Biochemist: How does a minibinder grip a site that combines a strand's polar backbone, nonpolar helical surface and scattered charges? The target is a bacterial iron-sulfur cluster carrier protein.

Target sequence: MASDNEANLLPTPDQIESALEGVLDPELGVNIVALGLIYGIEVSPEGIVQLRMTMTTPACPLRTYLARQIAMQLSRIGGITGLRIEWVWDPPWTPEKMRPTARQQLGFPA

Starting binder: QFYSDYFTFQFPPSAKDFKSRKLYIEIFFFLEDPEASELFSKSEELQKIYNDVENGERSDEELEKAFKIFLEEYEKLKQ

A model of the two together, with the target as the first chain:
């Protein structure tokens, strides 16, 4: 059941997910959604996008790089007031989390 | 304190369109460089302009101009 604020100004998690398809993992060249790196998307009533996501390998420079790319993609969406990313490692990422097209592109079994 | 890290970023209330938001993202992430952060900490005028824009008291255009001057100063330090 949507509130007036959500109906008027807030993006949906699906709209956020679509925007995140524009963010590529720099080592694999595949977008972070297709890689299965996004474990959760929420949008607060204030317009804060809250992401739970992981990486194929944990690395400090990669986290900053991805956060910048995510922020830039989300900046195009009206109603967003901020971004919070929780970097999570449980469950561990595995190739089975990838969309079939990404697995095929990277040479994994279908 | 072990394995969960958080990243947070908020646009100031005045940054409502893509152009303004891009500017704040560029500034925010540029200042992650320690040399840039140190120069920023010594740039009282830029800090005031940044805060004034954040509070809606100055235009984004003024911040953009000030930040371009700051970038020129930063590039000179790298020489």
């Amino acid at each position: 059941m949507a509130s007036d604020n959500e109906a008027n100004l807030l993006p949906t998690p699906d709209q956020i997910e679509s925007a995140l398809e524009g963010v590529l993992d720099p080592e694999l060249g595949v977008n972070i959604v297709a890689l299965g790196l996004i474990y959760g998307i929420e949008v607060s009533p204030e317009g804060i996008v809250q992401l739970r996501m992981t990486m194929t390998t944990p690395a400090c420079p990669l986290r900053t790089y991805l956060a910048r790319q995510i922020a830039m993609q989300l900046s195009r969406i009206g109603g967003i007031t901020g971004l919070r990313i929780e970097w999570v490692w449980d469950p561990p990422w595995t190739p089975e989390k990838m969309r079939p097209t990404a697995r095929q592109q990277l040479g994994f079994p279908a | 304190q072990f394995y969960s890290d958080y990243f947070t970023f908020q646009f100031p209330p005045s940054a409502k369109d893509f152009k303004s938001r891009k500017l704040y993202i560029e500034i925010f992430f540029f200042l992650e460089d320690p040399e840039a952060s140190e120069l920023f900490s010594k740039s009282e005028e830029l800090q005031k302009i940044y805060n004034d824009v954040e509070n809606g008291e100055r235009s984004d255009e003024e911040l953009e101009k000030a930040f371009k001057i700051f970038l020129e100063e930063y590039e000179k330090l790298k020489q």

Structural biologist: Every structure and outcome here is computed, with nothing measured at the bench. Initially, the binder's strand and flanking loops hydrogen-bond to the target's backbone between Thr81 and Trp87, while its first helix lies against the target's helical residues from Thr64 to Arg76. Each design modifies, and is compared with, the best so far, called the reference.

Biochemist: What does p.Tyr6Glu + p.Phe9Leu do to the binder?

Structural biologist: It performs about equally in silico, so the start remains the reference. Binder position 6 trades packing against target Arg84 and Glu86 for a salt bridge to Arg84. Position 9 keeps its backbone hydrogen bond to target Leu83.

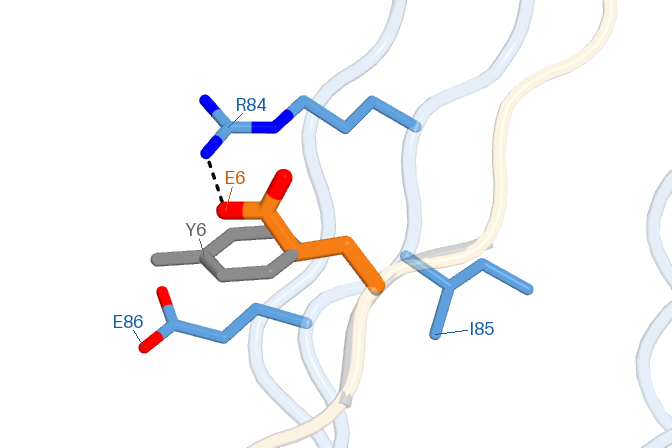
The p.Tyr6Glu replacement, old side chain gray and new orange, with target Arg84, Ile85 and Glu86 in blue. In every panel, a dashed line is a polar contact in that particular model; the description keeps to bonds found in a majority of the models.

Biochemist: And p.Phe9Leu + p.Tyr24Phe?

Structural biologist: This is predicted to bind more tightly and becomes the reference. Binder Leu9 retains the backbone bond, position 24 has no lasting target contact either way, and Thr8 loses its packing against target Arg84. These contacts don't explain the gain, and neither replacement can be credited alone.

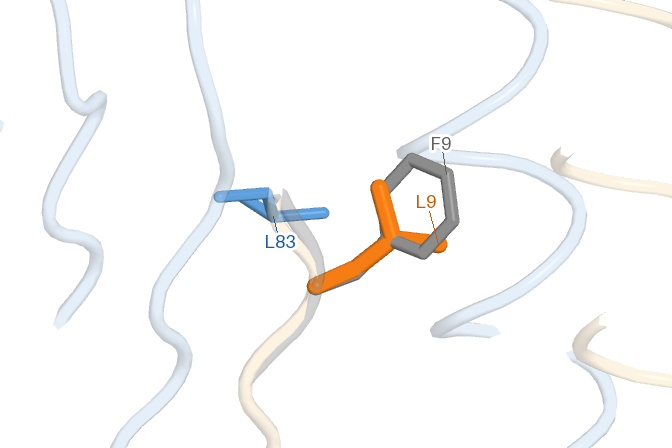
The p.Phe9Leu replacement beside target Leu83.

Biochemist: What about p.Gln1Val + p.Tyr6Asp?

Structural biologist: It underperforms in silico and is dropped. Binder position 1 stays unengaged. Asp6 touches target Glu86 but no longer Arg84, and binder Asp5 loses its backbone bond to target Trp87. A short carboxylate beside another acid may unsettle the pairing.

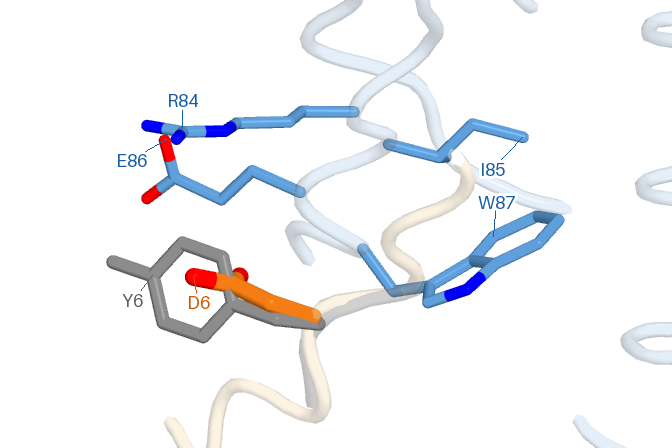
The p.Tyr6Asp replacement with target Arg84, Glu86 and Trp87.

Biochemist: How does p.Ile27Val + p.Phe30Leu + p.Glu72Lys fare?

Structural biologist: Predicted binding is weaker, so the reference stands. None of these positions steadily touches the target, before or after, yet binder Arg21 loses its hydrogen bond to the backbone of target Ser75. Smaller side chains might support the first helix less well.

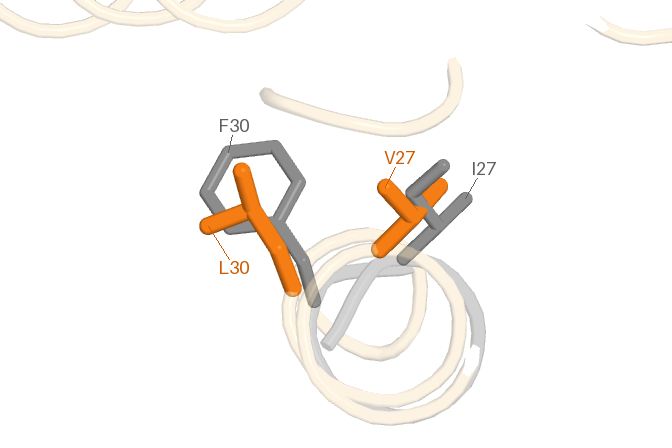
The p.Ile27Val + p.Phe30Leu replacements, with no target residue near enough to draw.

Biochemist: And p.Asp5Arg + p.Phe7Met?

Structural biologist: The prediction is essentially unchanged, and neither is kept. Binder position 5 switches its salt bridge from target Arg63 to Glu86, which may offset the charge reversal. Binder Met7 contacts target Leu83 and Ile85 but gives up Ala67 and Trp87. Both backbone bonds survive.

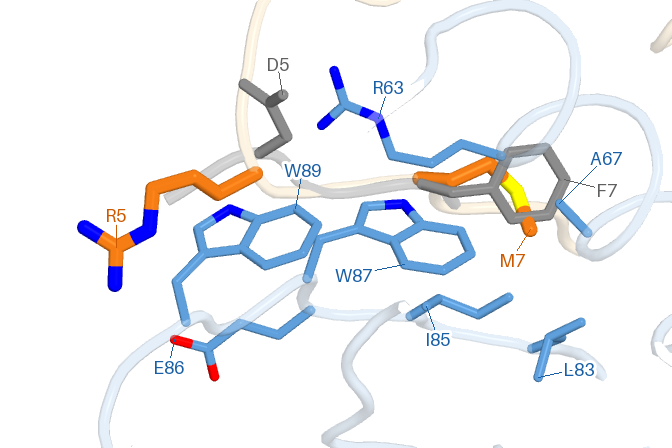
The p.Asp5Arg + p.Phe7Met replacements with target Arg63, Leu83, Ile85 and Glu86.

Biochemist: What happens with p.Asp5Asn + p.Phe11Ala + p.Phe18Val?

Structural biologist: It underperforms severely in silico and is discarded. The binder cannot be placed reliably, so its new contacts are unknown. The replacements remove the charge facing target Arg63 and the rings against Ser75, Arg76 and Thr81; any of these losses could contribute.

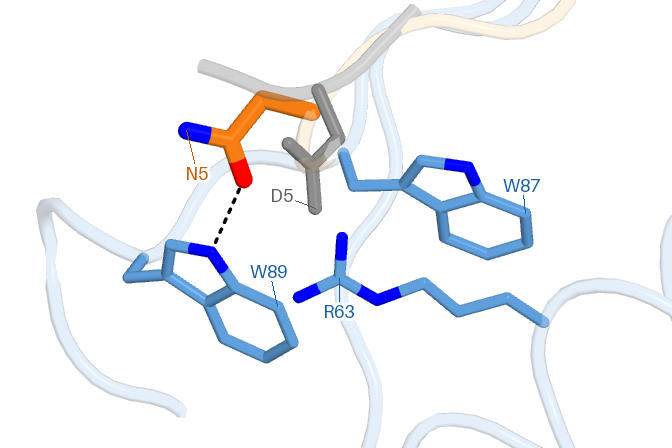
The p.Asp5Asn replacement with target Arg63, Trp87 and Trp89.

Biochemist: And p.Asp5Val + p.Tyr6Gln + p.Phe7Trp?

Structural biologist: Binding is predicted to be far weaker, so the reference holds. Binder Val5 and Gln6 only graze target Ile85, and position 5's links to target Arg63 and Trp87 disappear. Binder Trp7 keeps its backbone bond but now leans on target Thr64 and Ala67, perhaps too bulky to sit as phenylalanine does. Binder Glu26 gains contact with target Met72.

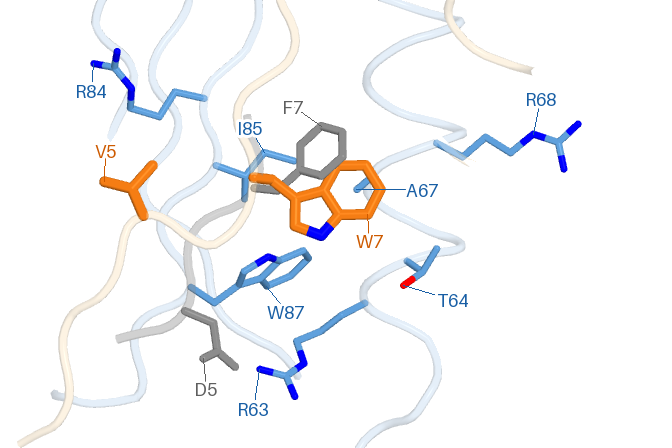
The p.Asp5Val + p.Phe7Trp replacements with target Arg63, Thr64, Ala67 and Ile85.

Biochemist: What of p.Asp5Ser + p.Phe29Gln?

Structural biologist: This also underperforms heavily in silico and is rejected. Binder Ser5 loses the salt bridge and backbone bond. Binder Gln29 keeps target Arg68 but leaves Thr64 and Ala67, while binder Phe11 parts from target Ser75. A polar amide probably covers that patch less well than a ring, though its effect isn't isolated.

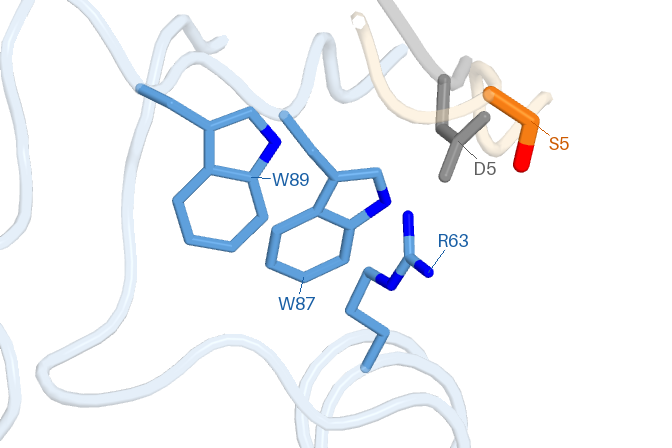
The p.Asp5Ser replacement with target Arg63, Trp87 and Trp89.

Biochemist: And p.Gln1Phe + p.Lys22Leu?

Structural biologist: It is predicted to bind more weakly and is set aside. Binder position 1 still lacks a stable partner, and Leu22 rests against target Met72 as lysine does. The contacts leave this loss unexplained.

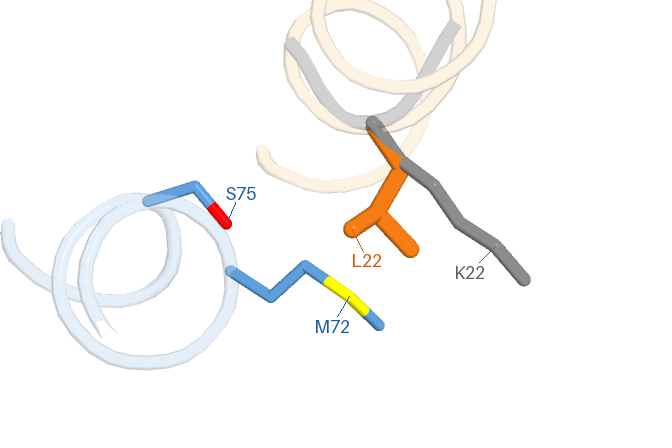
The p.Lys22Leu replacement beside target Met72 and Ser75.

Biochemist: How about p.Phe18Lys + p.Arg21Met + p.Phe29Glu?

Structural biologist: Modelled binding is much weaker, with no dependable arrangement, so nothing carries forward. Methionine cannot reproduce binder Arg21's hydrogen bonds to the target backbone at Ser75, Ile77 and Ile80. In the old arrangement, binder Lys18 would also face positive target Arg76, and binder Glu29 would bring charge against target Ala67. All are plausible penalties.

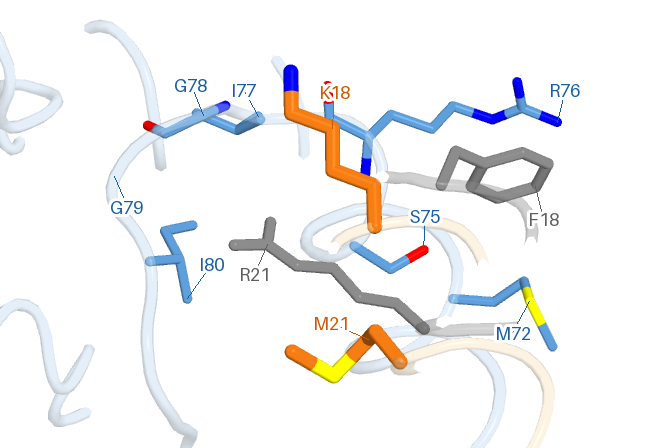
The p.Phe18Lys + p.Arg21Met replacements overlaid on the reference pose, with target Ser75, Arg76, Ile77 and Ile80.

Biochemist: And p.Tyr6Glu + p.Phe7Leu + p.Leu71Ile?

Structural biologist: It outperforms the reference in silico and takes its place. Binder Glu6 forms a salt bridge with target Arg84 in place of tyrosine's packing. Binder Leu7 loses the ring's contacts but keeps the backbone bond to target Ile85. Binder position 71 stays uninvolved, while Glu26 gains contact with target Met72. The salt bridge may help, but it also appears in the first design without a gain.

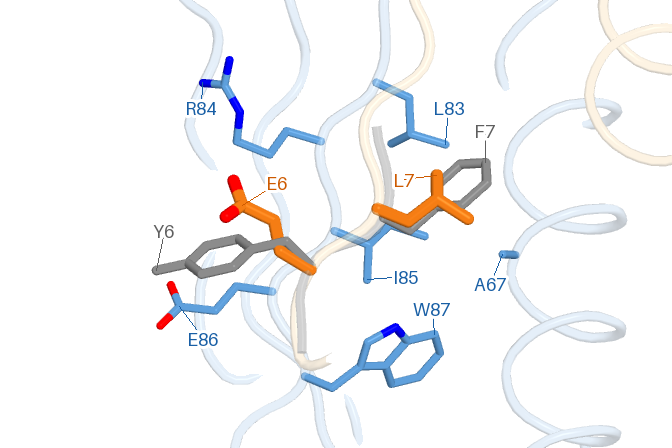
The p.Tyr6Glu + p.Phe7Leu replacements with target Ala67, Arg84, Ile85 and Glu86.

Biochemist: What does p.Asp17Ser + p.Ile25Val do?

Structural biologist: It roughly ties in silico, leaving the reference in place. Binder position 17 has no persistent contact either way, and the smaller Val25 still reaches target Ala71 and Met72. Target Ile80 gains packing from binder Phe11 but loses its hydrogen bond from binder Arg21.

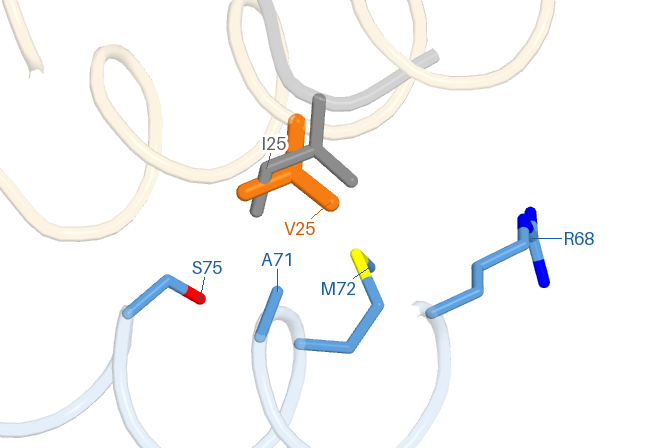
The p.Ile25Val replacement beside target Ala71 and Met72.

Biochemist: And p.Leu9Phe + p.Gln10Glu?

Structural biologist: Predicted binding is similar, so neither is adopted. Binder position 9 keeps its backbone bond. Where binder Gln10 only brushes the surface, Glu10 contacts target Ile48 and forms a salt bridge with Arg84, which binder Thr8 also touches again. Extra contacts need not improve a design.

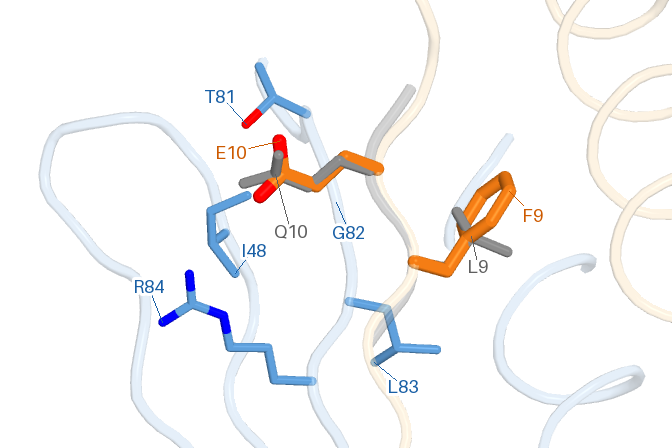
The p.Leu9Phe + p.Gln10Glu replacements with target Ile48, Leu83 and Arg84.

Biochemist: What about p.Glu6Asp + p.Phe29Tyr?

Structural biologist: It underperforms in silico and is dropped. Binder Asp6 still pairs with target Arg84, and binder Tyr29 keeps phenylalanine's partners. Despite added packing elsewhere, binder Asp5, Leu7 and Arg21 lose hydrogen bonds to target Trp87, Ile85 and Ser75, respectively. The shorter acid may tug the strand out of line, or the hydroxyl may shift the helix.

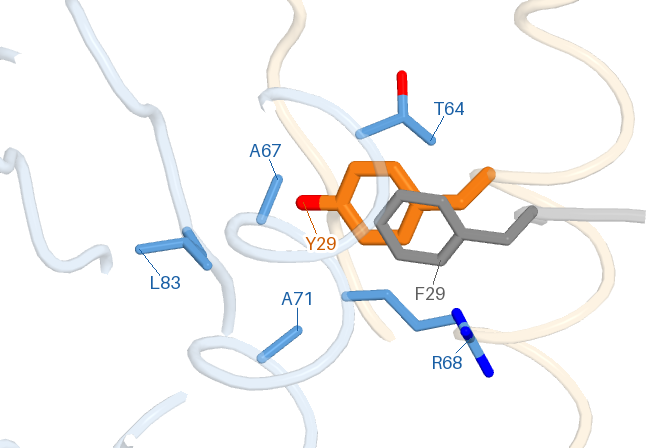
The p.Phe29Tyr replacement with target Thr64, Ala67 and Arg68.

Biochemist: And p.Phe18Ile + p.Ile25Val + p.Ala36Gly?

Structural biologist: Weaker binding is predicted, so the reference stays. Binder Ile18 keeps target Arg76 but loses Ser75. Binder Val25 retains its partners, and position 36 still has none. Binder Glu26 leaves target Met72, and binder Lys22 approaches the like-charged target Arg76. Since Val25 is tolerated in an earlier design, the missing ring or a helix-loosening glycine seems the likelier cause.

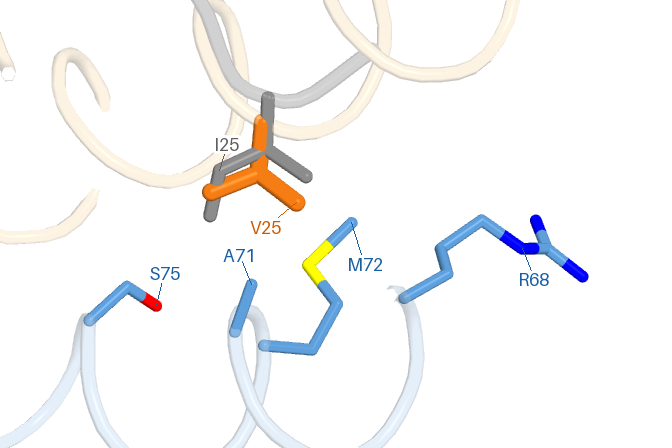
The p.Ile25Val replacement with target Arg68, Ala71, Met72 and Ser75.

Biochemist: How does p.Asp5Val + p.Thr8Trp + p.Phe11Asn fare?

Structural biologist: It underperforms by a wide margin in silico and is discarded. No trustworthy complex emerges. Possible causes are losing the acid facing target Arg63, losing the ring against Ser75 and Thr81, and adding bulk where threonine only skims target Leu83 and Arg84.

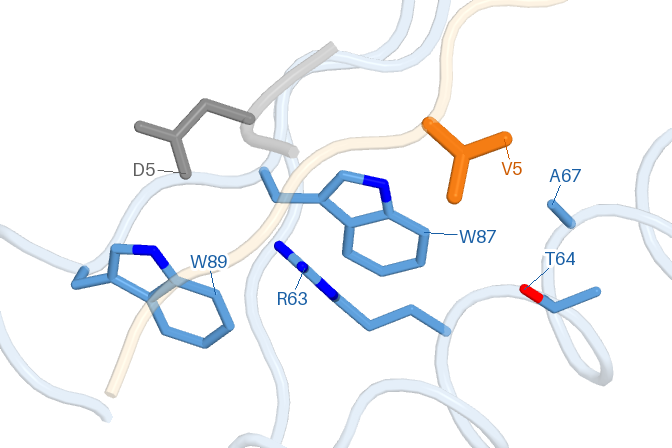
The p.Asp5Val replacement overlaid on the reference pose, with target Arg63, Trp87 and Trp89.

Biochemist: Which design is best overall?

Structural biologist: It is p.Tyr6Glu + p.Phe7Leu + p.Phe9Leu + p.Tyr24Phe + p.Leu71Ile, predicted to bind more tightly than the start.

Final binder: QFYSDELTLQFPPSAKDFKSRKLFIEIFFFLEDPEASELFSKSEELQKIYNDVENGERSDEELEKAFKIFIEEYEKLKQ

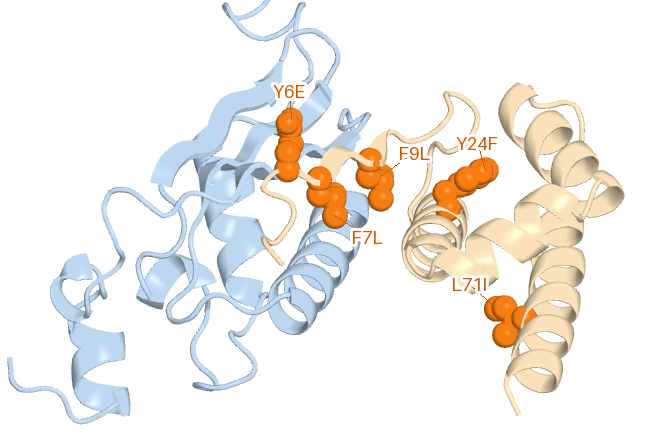
The final complex, target pale blue and binder pale orange, with side chains differing from the start as orange spheres.

Biochemist: What does this target want from a binder?

Structural biologist: The predictions favor intact backbone pairing from binder positions 5, 7, 9 and 11 to target Trp87, Ile85, Leu83 and Thr81. Along that binder stretch, they favor a salt-bridging residue at 5 and accommodate glutamate at 6 and leucine at 7 and 9. Elsewhere on the binder, they favor phenylalanine at 11, 18 and 29, Arg21 to hydrogen-bond the target backbone, and a branched nonpolar residue at 25. They disfavor aspartate at 6, uncharged residues at 5, replacing those three rings, and trimming helix residues outside the interface. Because the replacements come in combinations, each single-position preference remains an inference.